Binder design against a molybdopterin synthase sulfur carrier subunit

The target was the molybdopterin synthase sulfur carrier subunit from Actinomycetes: MQLTVRYFAGARAAAGRTEETAPAGRSLDELTTELAERHGERLAAVLRVASFLVDGVACHDRQVPLPAGATIDVLPPFAGG

The starting design was a helical minibinder of 82 residues: SALVREIERLIPRVERALADYREAAGDDPKALEILALIERLFRRTVDAFFNEPNSAAKQRERIEEAKDVLELARYYGAKLRQ

This is the structural model for those sequences.
């Protein structure tokens, strides 16, 4: 099963798209590395500081394996944290 | 302008979706964390639209961001109620 990545606000501008798929069997750390390689430094910078929702749940541990078929929402950083 | 009217129509819809989310979230700390993230995105988007110098292209971008906020609030609100 593949992962679905959805980009919001400035993350969407940096990725150049609203969503894409990625191979399963990834942690957030692995996924973000692959996405940065696909799309370049503007997205890489966003991903380093973004918040991530995994199937609607905030995910702070980037090394935990993502559930199969997960939807990953990329929310860019905002003040007031 | 047409772009101002468009975002002004979106704002109350987003506010309603966030209010519904907050009611469903109650005191659940994970749900409240997600709400805080979505509210920050919303406030940044609205602030940028009204309080920064923007081209029409940038204003349209802010409107798309507001639509994304609405979708996000509705999506996670629905998941809470499951």

The binder's second and third helices lay across the target's strand residues Phe8, Leu53 and Leu75 and reached Phe78 in its C-terminal tail. Around this hydrophobic patch were the target's polar Arg6, Arg12, His60 and Asp73. All structures and binding outcomes here were computed, not measured. Mutations refer to the binder, and each step was compared with the best design so far.

Step 1. Y76K replaced a helix 3 tyrosine that rested on the target's Leu53, Gly56 and Asp73 and hydrogen-bonded to that aspartate. The model suggested that Y76K hindered recognition of the target, and it was dropped. The variant could not be placed reliably. Lysine could in principle pair with aspartate, but its slender, charged chain may have been a poor cover for this surface.

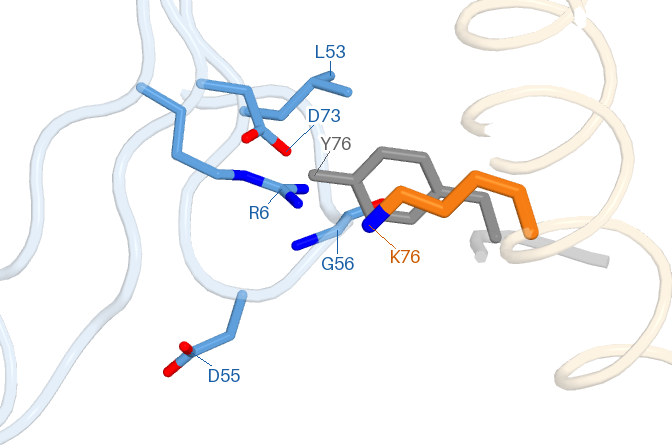
Y76K near the target's Leu53, Gly56 and Asp73, with the old side chain gray, the new one orange and target residues blue. Each close-up shows one of several predicted models, with close polar atoms joined by dashes; some don't hold up in repeat predictions, and the text doesn't count them.

Step 2. L41F enlarged a helix 2 leucine that touched the target's Ala9 and Phe78. Introducing it left predicted affinity about unchanged, so leucine stayed. The binding geometry was uncertain, but extra hydrophobic bulk apparently offered nothing here.

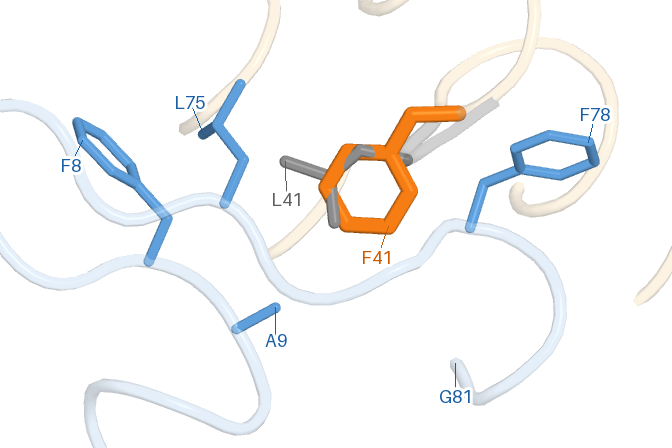
L41F with the target's Phe8, Ala9, Leu75 and Phe78.

Step 3. E61Y/L72Q changed two helix 3 residues: Glu61, which had no lasting target contact, and Leu72, which sat against the target's Phe8 and Leu75. In a word, the prediction was worse, and both were discarded. No dependable complex emerged. A polar amide on the hydrophobic patch was the likelier cause, although neither mutation was tested alone.

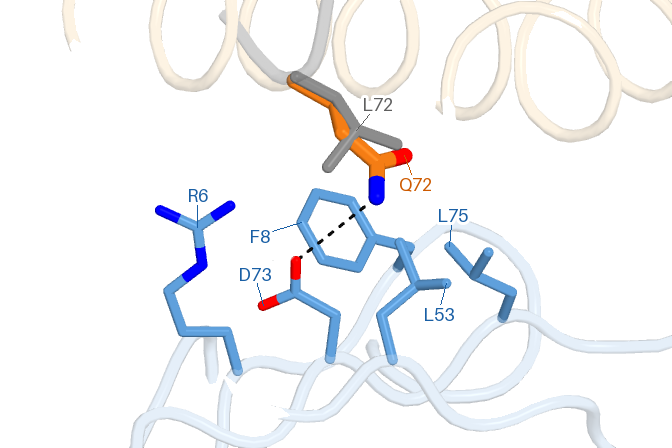
L72Q with the target's Phe8, Leu53 and Leu75.

Step 4. K79R altered a lysine near the end of helix 3 that only grazed the target's Asp55 and Gly56. With K79R included, the binder was expected to track the best design so far closely, and lysine remained. The new contacts were unresolved, but keeping a long, positive side chain may have preserved whatever lysine contributed.

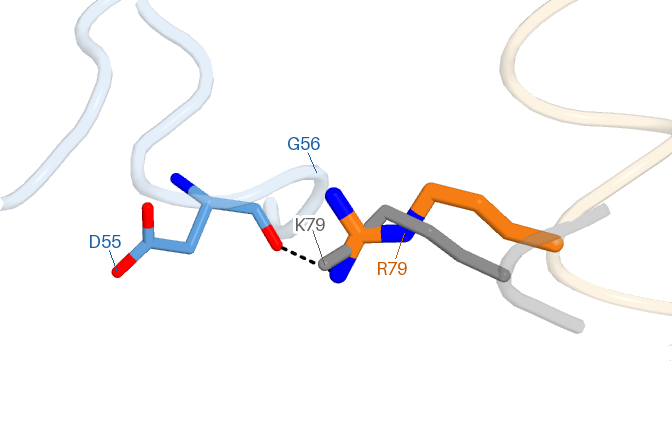
K79R beside the target's Asp55 and Gly56.

Step 5. K79A cut the same lysine, at the edge of the target's Asp55 and Gly56, back to a methyl group. The model suggested poorer recognition, and the mutation was rejected. Its placement was again uncertain. Since arginine had been tolerated, length or positive charge near the target's Asp55 may have mattered more than the faint contact implied.

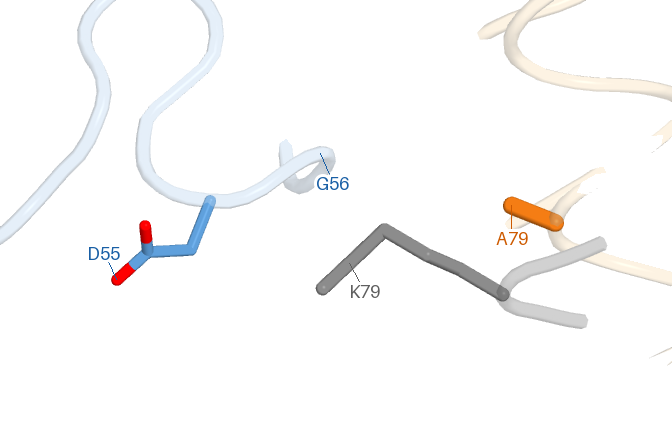
K79A beside the target's Asp55 and Gly56.

Step 6. Y76L removed the ring that met the target's Leu53 and Gly56, along with the hydroxyl bonded to its Asp73. Introducing it made little difference to predicted affinity, and tyrosine was retained. No trustworthy structure was obtained. Leucine fared better than lysine had, perhaps because a hydrophobic side chain sufficed in this version of the interface.

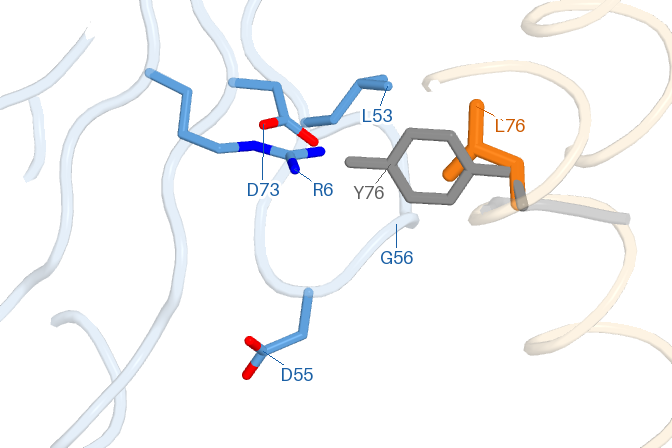
Y76L near the target's Leu53, Gly56 and Asp73.

Step 7. L41K/E65D put a charge in place of Leu41, which touched the target's Ala9 and Phe78, and shortened helix 3's Glu65, which also met that alanine. The one-word verdict from the model was worse, and neither was kept. The docking was unreliable. A charge beside the target's Phe78, reduced reach at binder position 65, or both could have been responsible.

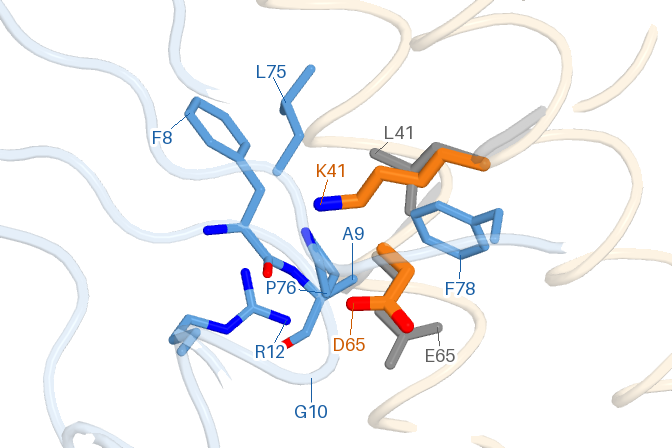
L41K/E65D laid onto the earlier design's pose, near the target's Ala9, Arg12 and Phe78.

Step 8. E71D shortened a helix 3 glutamate that formed a salt bridge with the target's Arg6. With aspartate there, the binder was predicted to keep pace with the best design so far, which stood. Asp71 made no persistent contact, while the binder's Ile34 picked up the target's Gly56. The salt bridge appeared dispensable, as exposed ion pairs often are.

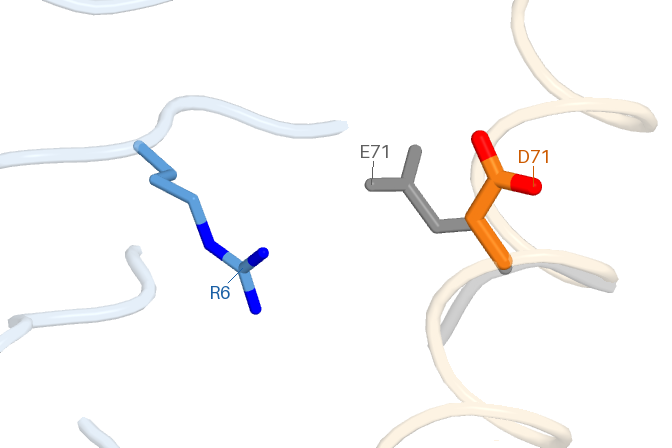
E71D with the target's Arg6.

Step 9. R40M removed the charge from a helix 2 arginine that leaned on the target's Phe78. The model suggested essentially no effect on recognition, so arginine stayed. Methionine's contacts could not be established, but the positive charge seemed unnecessary.

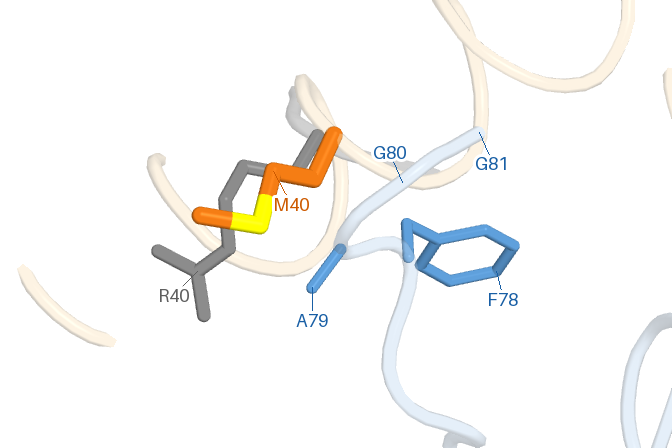
R40M beside the target's tail, from Phe78 to Gly81.

Step 10. R44Y exchanged a helix 2 arginine that just brushed the target's Phe78. Introducing tyrosine left computed affinity about where it was, and it was not adopted. The ring settled against the target's Ala79, and the binder's Glu33 made closer contact with the target's His60. Touching a small tail residue was apparently worth little in itself.

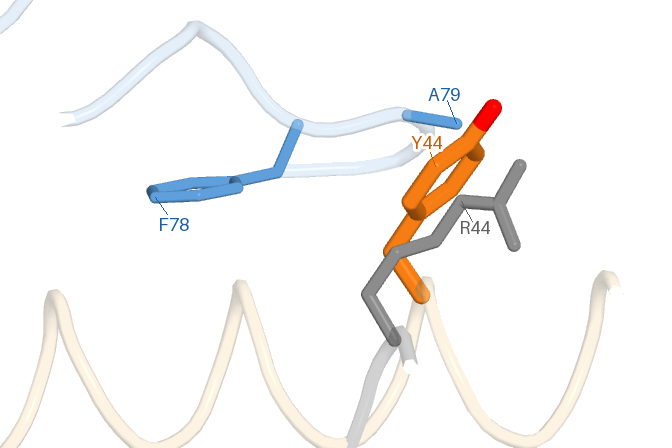
R44Y with the target's Phe78 and Ala79.

Step 11. I34D/E65S replaced helix 2's Ile34, which contacted the target's Leu53, and Glu65, which touched the target's Ala9. The predicted result came down to one word, worse, and the pair was abandoned. The model found no convincing arrangement. A carboxylate against leucine would be costly to strip of water, but the serine might also have contributed.

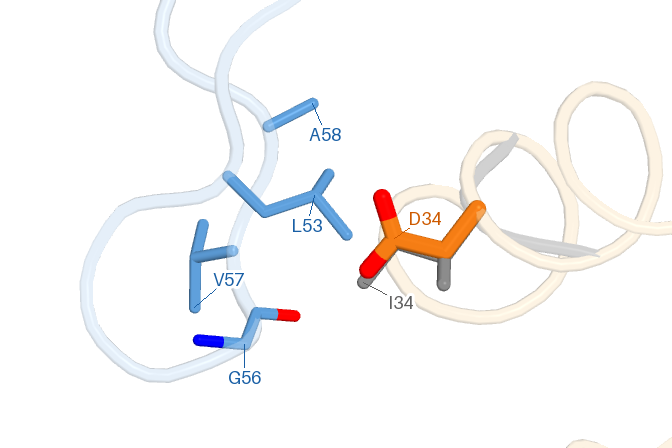
I34D laid onto the earlier design's pose, near the target's Leu53, Gly56, Val57 and Ala58.

Step 12. P29R changed a helix 2 proline with no sustained target contact. A binder carrying it was expected to perform much like the best design so far, still the starting sequence. Arginine did not engage the target either, which probably explained the indifference.

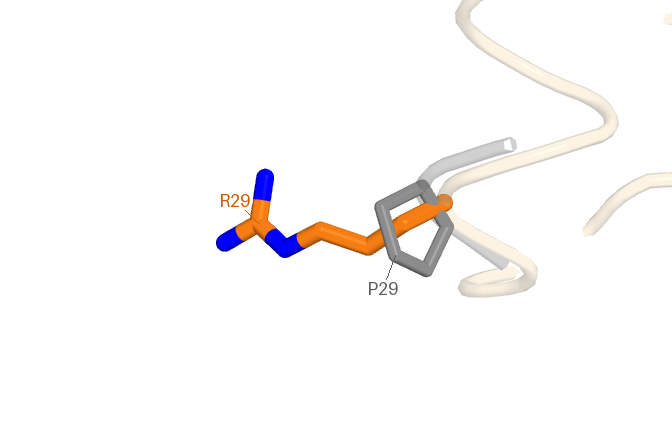
P29R, with no target residue close enough to be drawn.

Step 13. I34L/E61T reshaped the side chain lying on the target's Leu53 and replaced Glu61, which had no regular partner. The model suggested greatly enhanced recognition, and this became the best design so far. Leu34 reached both Leu53 and Gly56 of the target, while Thr61 stayed unengaged. Contacts shifted along the target's tail: the binder's Arg44 gained Gly81, Arg62 gained Ala79, and Glu65 moved from Ala9 to Phe78. The binder's Arg40 let go of the target's Phe78, and Leu41 of its Ala9. Leucine's different branching may have reseated the helices, but an indirect effect of threonine could not be excluded.

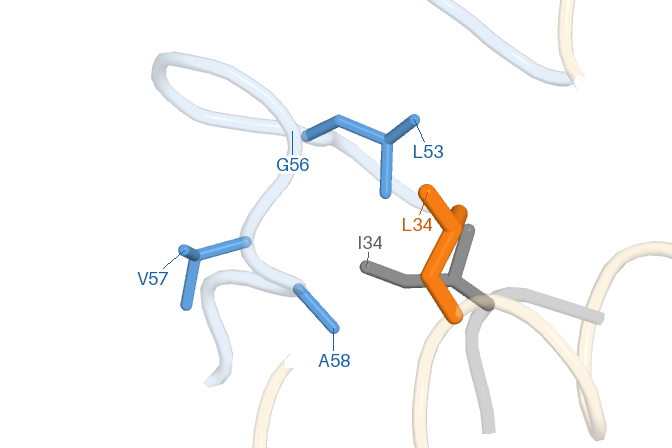
I34L with the target's Leu53, Gly56, Val57 and Ala58.

Step 14. Y76L was tried in this new background, where tyrosine touched the target's Asp55, Gly56 and Asp73 and hydrogen-bonded to Asp73 and the Gly56 backbone. Introducing it decreased predicted affinity, and tyrosine stayed. Leucine contacted the target's Leu53 and Gly56 without those bonds. The binder's Lys79 gained the target's Asp55, but Lys30, Glu33 and Arg44 lost the target's Val57, Ala58 and Gly81, respectively. Tyrosine's polar contacts had probably become more valuable since step 6, showing how a mutation's effect can depend on its background.

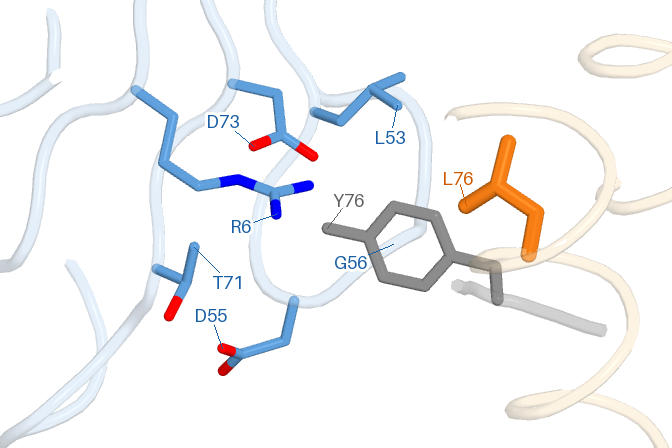
Y76L near the target's Leu53, Asp55, Gly56 and Asp73.

Step 15. A19E placed a charge on helix 1, where alanine had no stable contact with the target. In a word, the prediction was neutral, and it was not carried forward. Glutamate likewise found no partner, presumably because it lay away from the interface.

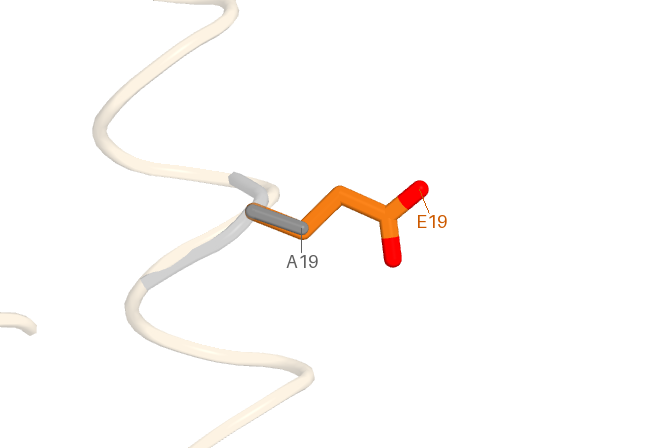
A19E, with no target residue near enough to be shown.

Step 16. L41Q replaced the leucine that now touched only the target's Phe78. With it, the binder was predicted to outbind the best design so far, and it was kept. Gln41 maintained contact with that phenylalanine and added a hydrogen bond to its backbone, although the binder's Arg44 lost the target's Gly81. A neutral amide could plausibly both lie against the tail and satisfy its backbone, a combination unavailable to leucine or phenylalanine. Lysine, tried only in a pair, would have brought a charge with it.

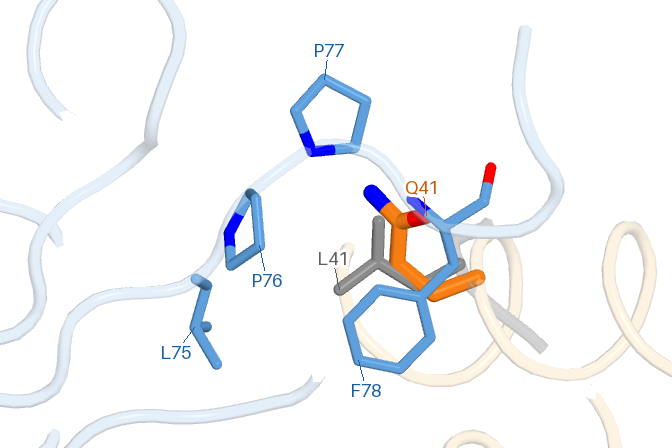
L41Q with the target's Leu75, Pro76, Pro77 and Phe78.

Step 17. E65T shortened the glutamate that lay against the target's Phe78 and hydrogen-bonded to the backbone of its Ala79. The model suggested severely hindered recognition, so glutamate remained. Threonine still touched the phenylalanine but lost the bond. The binder's Glu33, Leu34 and Arg62 also lost the target's Ala58, Gly56 and Ala79, respectively. Glutamate's reach probably anchored the tail, consistent with the setbacks of the earlier pairs containing aspartate or serine here.

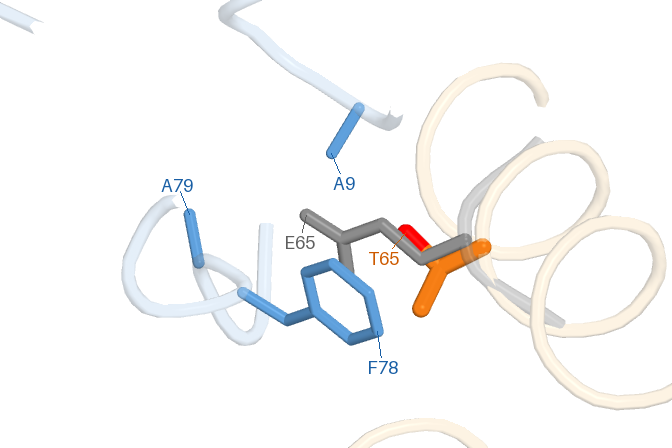
E65T with the target's Ala9, Phe78 and Ala79.

Step 18. Y75K replaced a helix 3 tyrosine that rested against the target's Arg6. Introducing it increased predicted affinity, and it was retained. Lys75 sat close to that arginine, a normally unfavorable meeting of like charges. The binder's Arg44 gained a hydrogen bond to the target's Phe78 backbone. Meanwhile, the binder's Leu34 and Tyr76 lost a contact and a backbone bond, respectively, with the target's Gly56, and its Glu64 lost a salt bridge to the target's Arg12. These contacts did not clearly explain the gain.

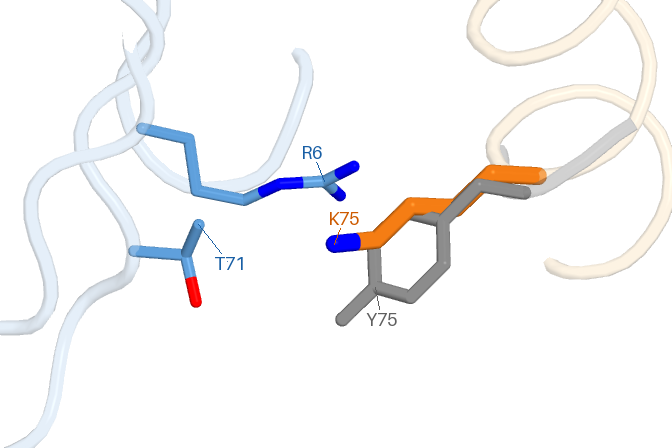
Y75K with the target's Arg6 and Thr71.

The best design overall carried I34L/L41Q/E61T/Y75K, had a confidently modeled interface and was predicted to bind far better than the start: SALVREIERLIPRVERALADYREAAGDDPKALELLALIERQFRRTVDAFFNEPNSAAKQRTRIEEAKDVLELARKYGAKLRQ

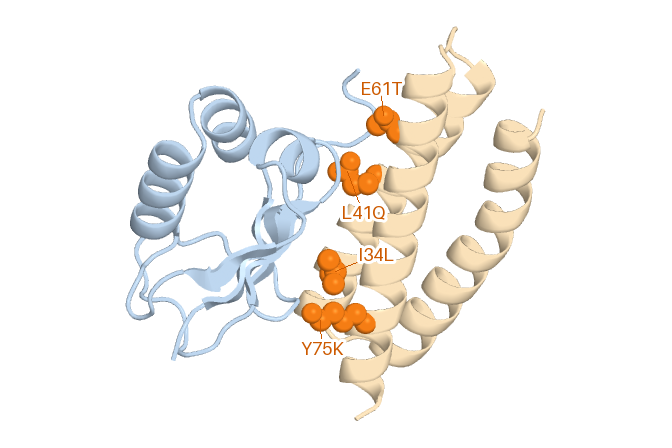
The final complex, with the target pale blue, the binder pale orange and side chains that differ from the start as orange spheres.

The predictions favored a hydrophobic center with hydrogen bonds around it. The binder's Leu34 covered the target's Leu53, and Leu72 covered its Phe8 and Leu75. Polar replacements at either position fared poorly, though both came in pairs, as did the gain with Leu34 and Thr61. Binder position 76 favored tyrosine, bonded to the target's Asp73, and position 79 a long, positive side chain.

Along the target's tail, the predictions favored side chains able to reach the backbone: the binder's Gln41 and Arg44 bonded to Phe78, and Glu65 to Ala79. The binder's Asp68 paired with the target's Arg12 and Glu33 with its His60, but neither was varied. Binder position 75 preferred lysine to tyrosine for unclear reasons, while the mutations tried at 19, 29, 40, 44 and 71 made little difference. The predictions argued against putting polar groups on the hydrophobic patch, trimming Lys79, replacing Tyr76 in the improved interface and, above all, shortening Glu65.